# Mutating a minibinder against an auxin-induced SAUR protein

The target is an auxin-induced SAUR protein from Mesangiospermae, or possibly one domain of it: MAILRMIKKSSATRDIPKGHFAVYVGEMQKKRFMIPISFLSEPLFQDLLSQAEEEFGFDHPMGGVTIPCSEDLFIDVTSRLRK

Our starting minibinder: SNLALALRFLYNPEAVSEAQLRRLPRRAARFFEREARRLEREAPGSPEARQRIRNAREAIRIIRSQ

In silico complex, binder last:
């Protein structure tokens, strides 16, 4: 069981829930978050994506969308969107 | 933001027109290429991943069309 999970966990994106996508967040170490696709239309989330685009363009270092804000700020913003 | 537009097409193509995609910079095609390769590698056999790969390939075609 543990060996099989290790092989499957070579990728962080395999177990993404339906209707969600992964982003990486952090100023130094990156943490992976799973967020609803509906957030892509939210102005506050689009602001975070604009910051990511200003920092990285389309060339994200983790092989996936990376947002260069603190984890705490990201959690604050996304918690407001879940209302 | 161009990144937000690319992500919206990748995950909800009904929300993005072909004309909007044509305004993306040419380098956005690389974003879609990486996403498709990542999905092929990491979620083979997933119906959602196959649809996202199809969306990514369509975006590449549109961005690179002459």
């Amino acid at each position: 069981m543990a060996i099989l999970r290790m092989i499957k966990k070579s990728s962080a994106t395999r177990d993404i829930p339906k209707g969600h996508f992964a982003v990486y967040v952090g100023e130094m170490q990156k943490k992976r978050f799973m967020i609803p696709i509906s957030f892509l239309s939210e102005p506050l989330f689009q602001d975070l994506l604009s910051q990511a685009e200003e920092e990285f363009g389309f060339d994200h270092p983790m092989g996936g969308v990376t947002i260069p804000c603190s984890e705490d700020l990201f959690i604050d913003v996304t918690s407001r969107l879940r209302k | 933001s161009n990144l937000a537009l690319a992500l919206r097409f990748l995950y909800n193509p009904e929300a993005v027109s072909e004309a909007q995609l044509r305004r993306l910079p040419r380098r956005a095609a690389r974003f879609f290429e990486r996403e498709a390769r990542r999905l092929e590698r990491e979620a083979p056999g997933s119906p959602e991943a196959r649809q996202r790969i199809r969306n990514a390939r369509e975006a590449i075609r549109i961005i690179r069309s002459q």

None of these binders has been made or tested, so every structure and binding effect here is a prediction.

1. We begin with A4→N and R34→N. In the binder's first helix, A4 rests against target L49; in its third, R34 forms a salt bridge with target D59 and a hydrogen bond to the F58 backbone. Predicted affinity is much higher, and this design becomes the parent, on which we build. N4 keeps the L49 contact and bonds to the target's L40 backbone, while N34 bonds to the target's H60 backbone and lies against P61. Short amides seem well suited to these backbone groups, but we cannot divide the credit.

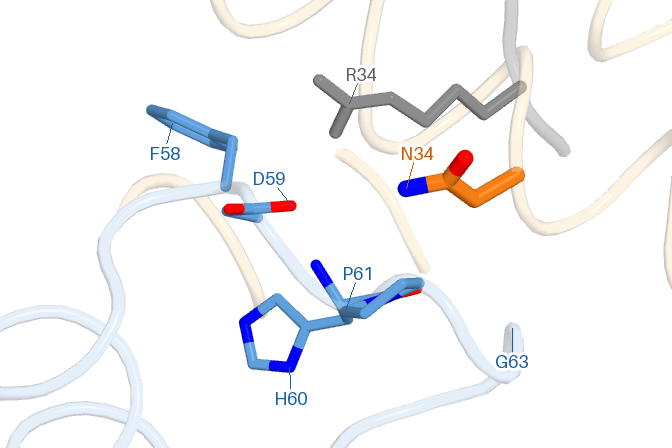
R34→N beside target F58, D59, H60 and P61, with the old side chain gray, the new one orange and target residues blue. The close-ups each come from a single predicted structure, whose polar contacts are dashed; the text counts only contacts that most of the models share.

2. Next is E42→R, in helix 3, where the glutamate pairs with target R32. We get a much lower predicted affinity. Two positive charges now sit close together, so attraction has probably given way to repulsion.

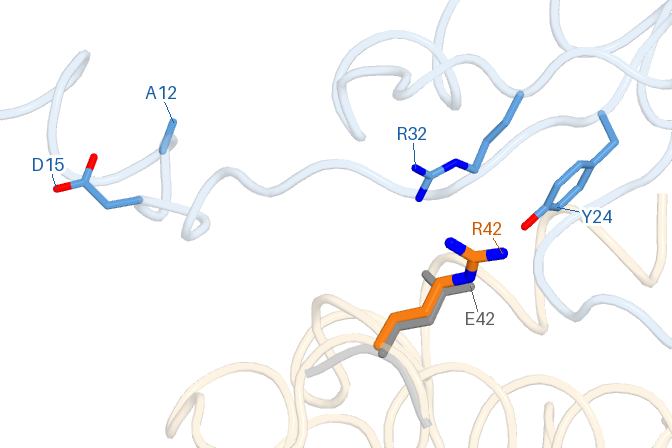
E42→R with target D15, Y24 and R32.

3. One turn back, R38→L replaces an arginine that touches target G63 and sits near the like-charged R32. The variant is expected to be a far weaker binder. Leucine finds no lasting partner, and binder L3 and Y11 lose contacts too. Any relief from repulsion is apparently outweighed by lost packing.

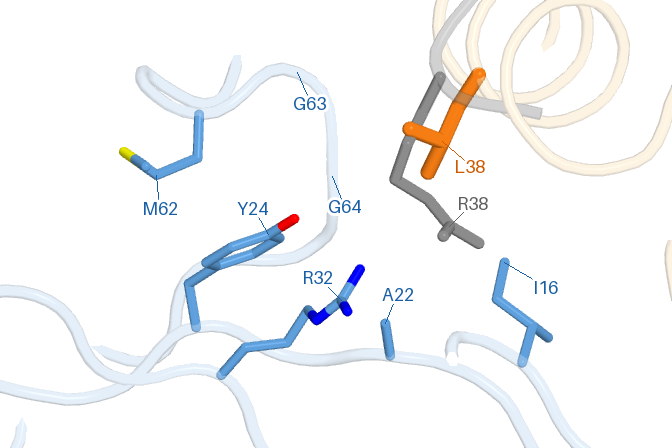
R38→L near target R32, M62 and G63.

4. F31→M changes a helix 3 residue that lies against target F58 and V65. Predicted affinity is far lower. Methionine still reaches F58 but loses V65, suggesting that a flexible chain fills this hydrophobic site less well than a broad, rigid ring.

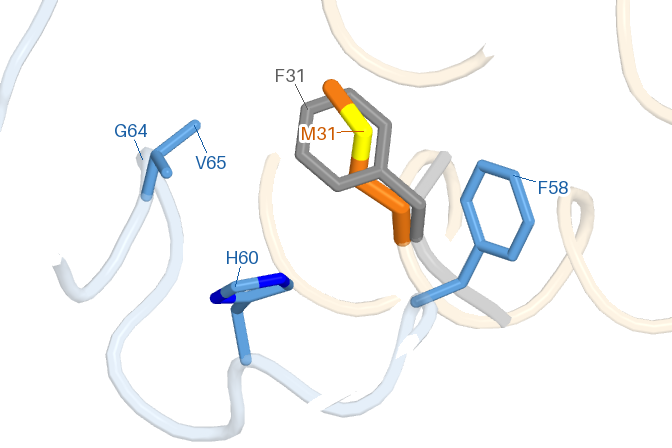
F31→M with target F58 and V65.

5. This round pairs R38→H, at the contact with target G63, and P44→H, in a binder loop with no steady hold on the target. We expect a weaker binder. H38 touches target M62 and G63 and bonds to the M62 backbone, but binder R41 loses its own bond there, and H44 remains unengaged. The new bond may merely replace an old one, and removing proline could also loosen the loop.

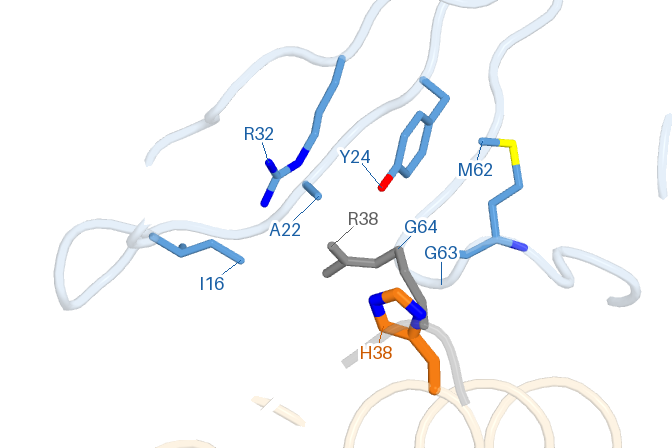
R38→H beside target R32, M62 and G63.

6. In helix 4, R52→Q alters a residue that only grazes the target from I16 to H20. Predicted affinity is about the same, and we keep the parent. Glutamine makes no persistent contact, but the arginine probably had little to lose in this design.

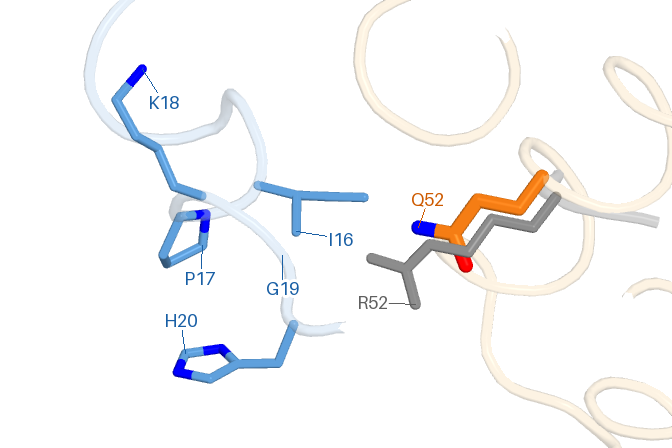
R52→Q alongside target residues I16 through H20.

7. Now take N2→R with N34→S. Binder N2 hydrogen-bonds to target E53 and touches F58, while N34 holds the target's H60 backbone. Together the mutations give a much lower predicted affinity. R2 gains a salt bridge to E53, but S34 touches only target G63, and binder E35 loses its bond to the target's G64 backbone. A poorer grip on this target loop is a plausible cause, though neither mutation is tried alone.

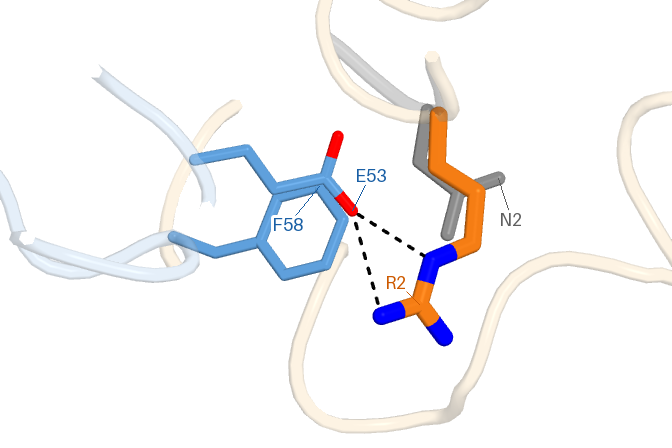
N2→R with target E53 and F58.

8. Y11→F removes a hydroxyl in helix 1, where tyrosine bonds to the target's H20 backbone and nestles against H20, F21 and I37. This is expected to be a stronger binder, and it becomes the parent, carrying N4 and N34 along. The ring keeps its neighbors and adds target G19. Binder F31 and R52 gain bonds to the target backbone, although L7 and F31 let go of target V65. The largely hydrophobic patch seems to suit a plain ring, even at the price of the hydroxyl's bond.

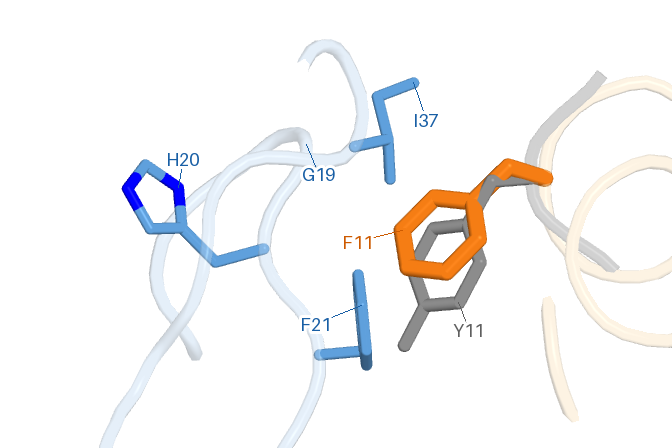
Y11→F among target G19, H20, F21 and I37.

9. We turn to L7→I and R38→A. In helix 1, L7 meets target F21, L40 and L49; R38 still lies by target G63 and R32. Predicted affinity is essentially unchanged, so neither mutation is kept. I7 retains those hydrophobic contacts and adds target V65, while A38 hardly reaches the target. Arginine is therefore not indispensable at 38: alanine may be better tolerated than leucine, or I7 may offset a loss.

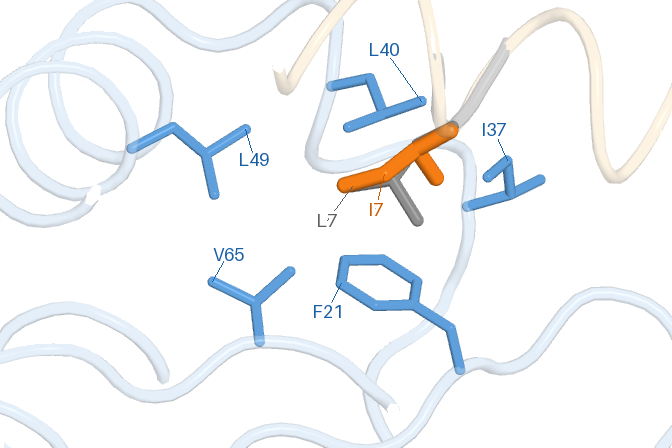
L7→I with target F21, L40, L49 and V65.

10. E42→W comes with P47→N. The glutamate is the partner of target R32, and the proline, in helix 4, just brushes target D15. A much weaker binder is predicted. W42 leans on target R14, and N47 has no stable contact. As in round 2, the salt bridge is gone, which likely matters, although losing the proline may contribute.

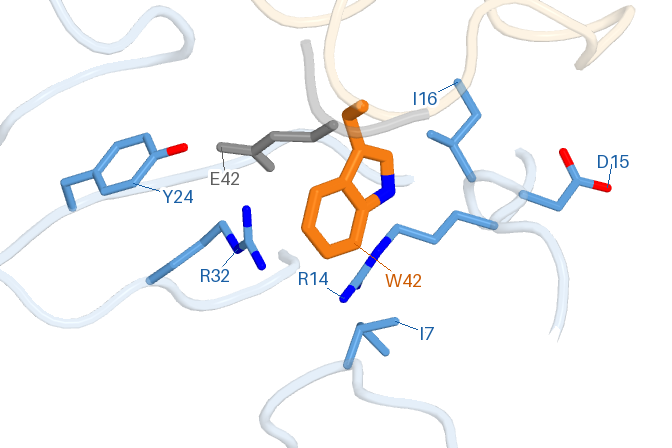
E42→W near target R14 and R32.

11. R27→K and F31→M both lie in helix 3 by target F58, which R27 skims and F31 engages through packing and a bond between backbones. Predicted affinity comes out far lower. K27 now bonds to the F58 backbone, while M31 touches target F58 and H60 without that bond. Methionine was costly by itself in round 4, making it the likelier cause.

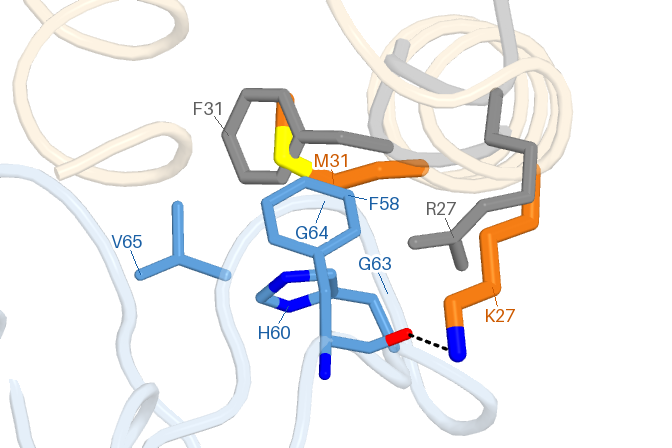
F31→M and R27→K with target F58, H60 and V65.

12. Consider A28→Q with E42→N. The small A28, in helix 3, sits against target F58, and E42 pairs with target R32. The result is expected to be a far weaker binder. It cannot be placed reliably on the target, so we have no new contacts to read. Crowding at F58 and loss of the charge pair are both possibilities.

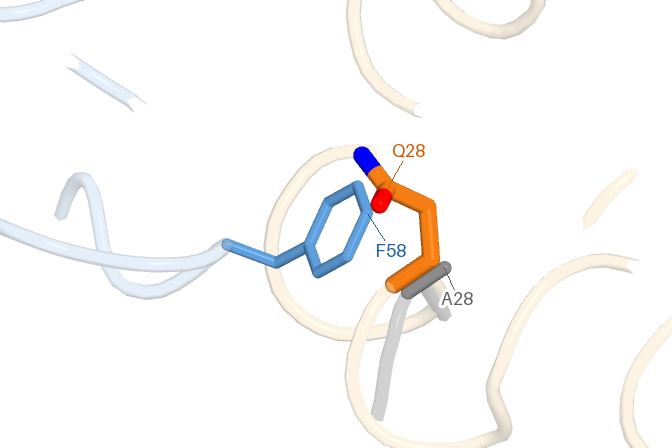
A28→Q beside target F58, with the variant laid onto the parent's pose.

13. F11→S and N34→H change the ring against target F21 and I37 and the amide bonded to target H60. Here predicted affinity is much lower. The modelled binding arrangement is uncertain, but serine would be unlikely to cover the hydrophobic patch, and histidine may fit the target loop poorly.

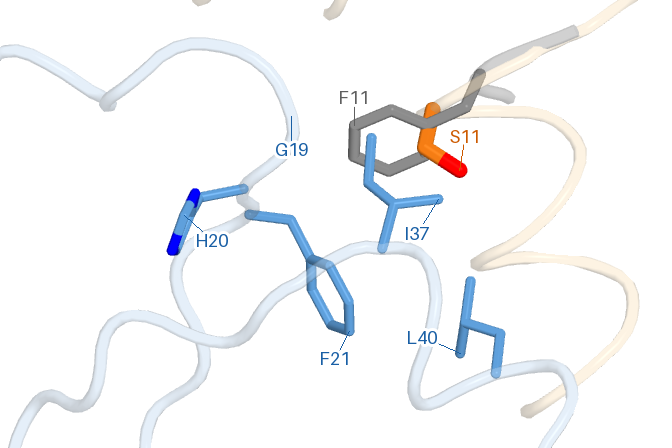
F11→S with target H20, F21 and I37.

14. F11→G alters that same ring, this time with R38→K beside target G63 and R32. We expect a much weaker binder. Again, no trustworthy complex emerges. Lysine preserves the charge whereas glycine removes a whole side chain, so suspicion falls on position 11, without proof.

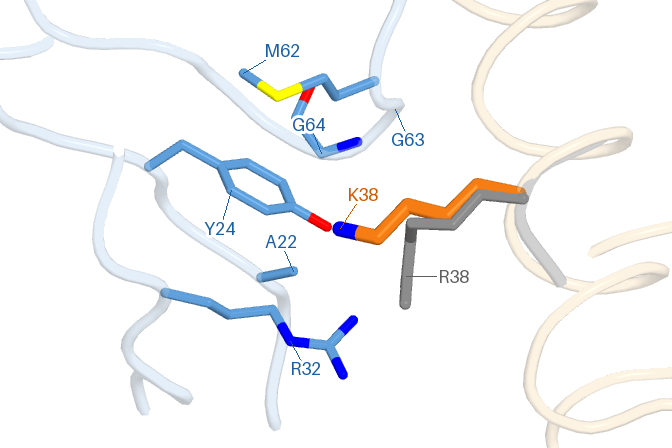
R38→K near target R32 and G63, with the variant superimposed on the parent's pose.

15. S1→K and A43→L affect two binder loop residues with only glancing contacts: S1 near target L49, S50 and E53, and A43 near target R14 and I16. Predicted affinity is far lower. K1 stays marginal and L43 finds no steady partner; elsewhere, binder L3 loses target H60 and R52 loses its bond to target P17. The mutated residues' own contacts do not explain so large a change.

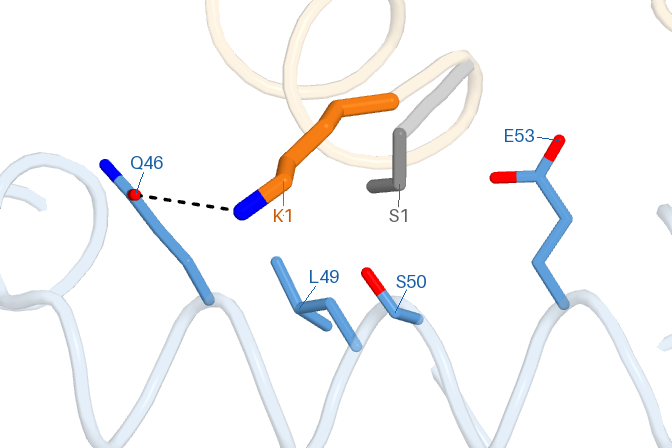
S1→K with target L49, S50 and E53.

16. N34→R restores the starting arginine, alongside E35→Q. In the parent, these helix 3 neighbors bond to the target backbone at H60 and G64, respectively. The pair is expected to make a much weaker binder. R34 touches target G63 without recovering its D59 salt bridge, and Q35 bonds to the G63 backbone instead. As in round 7, disturbing both original bonds may be the cost.

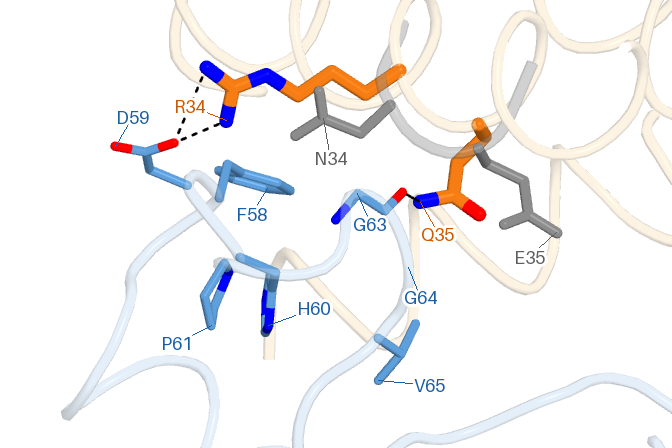
N34→R and E35→Q beside target D59, H60, G63 and G64.

The best design overall comes from round 8 and carries A4→N, Y11→F and R34→N. Its complex is confidently modelled, and its predicted affinity is much higher than the starting design's.

Its sequence: SNLNLALRFLFNPEAVSEAQLRRLPRRAARFFENEARRLEREAPGSPEARQRIRNAREAIRIIRSQ

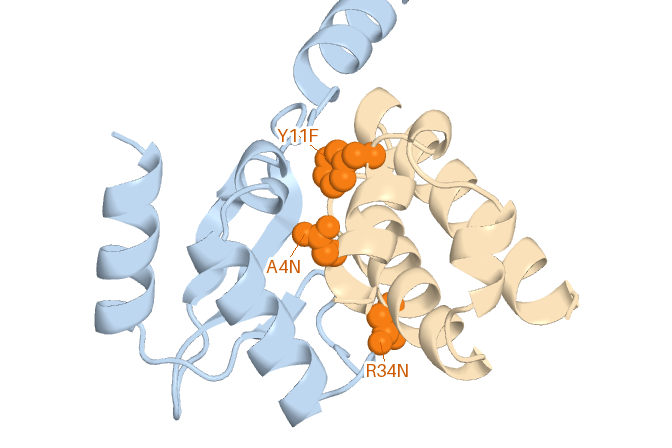
The whole final complex, with the target pale blue, the binder pale orange and side chains that differ from the start as orange spheres.

So what does this target want? From binder helix 1, the predictions favor phenylalanine at 11 against target F21 and I37, and an aliphatic side chain at 7 against target L40 and L49. Polar anchors accompany them, with binder N4 bonding to the target's L40 backbone and binder N2 to target E53. From helix 3, they favor an aromatic ring at 31 against target F58, asparagine at 34 and glutamate at 35 to hold the target's loop backbone, and a negative charge at 42 facing target R32. The evidence is cleanest at 11, 31 and 42, each of which is mutated alone.

The predictions argue against methionine at 31, arginine at 42 and leucine at 38. From paired mutations, they also caution against a tiny residue at 11, a neutral one at 42, or replacing N34. An added contact is no guarantee of higher predicted affinity: several variants gain a hydrogen bond or salt bridge and still fall behind their parent.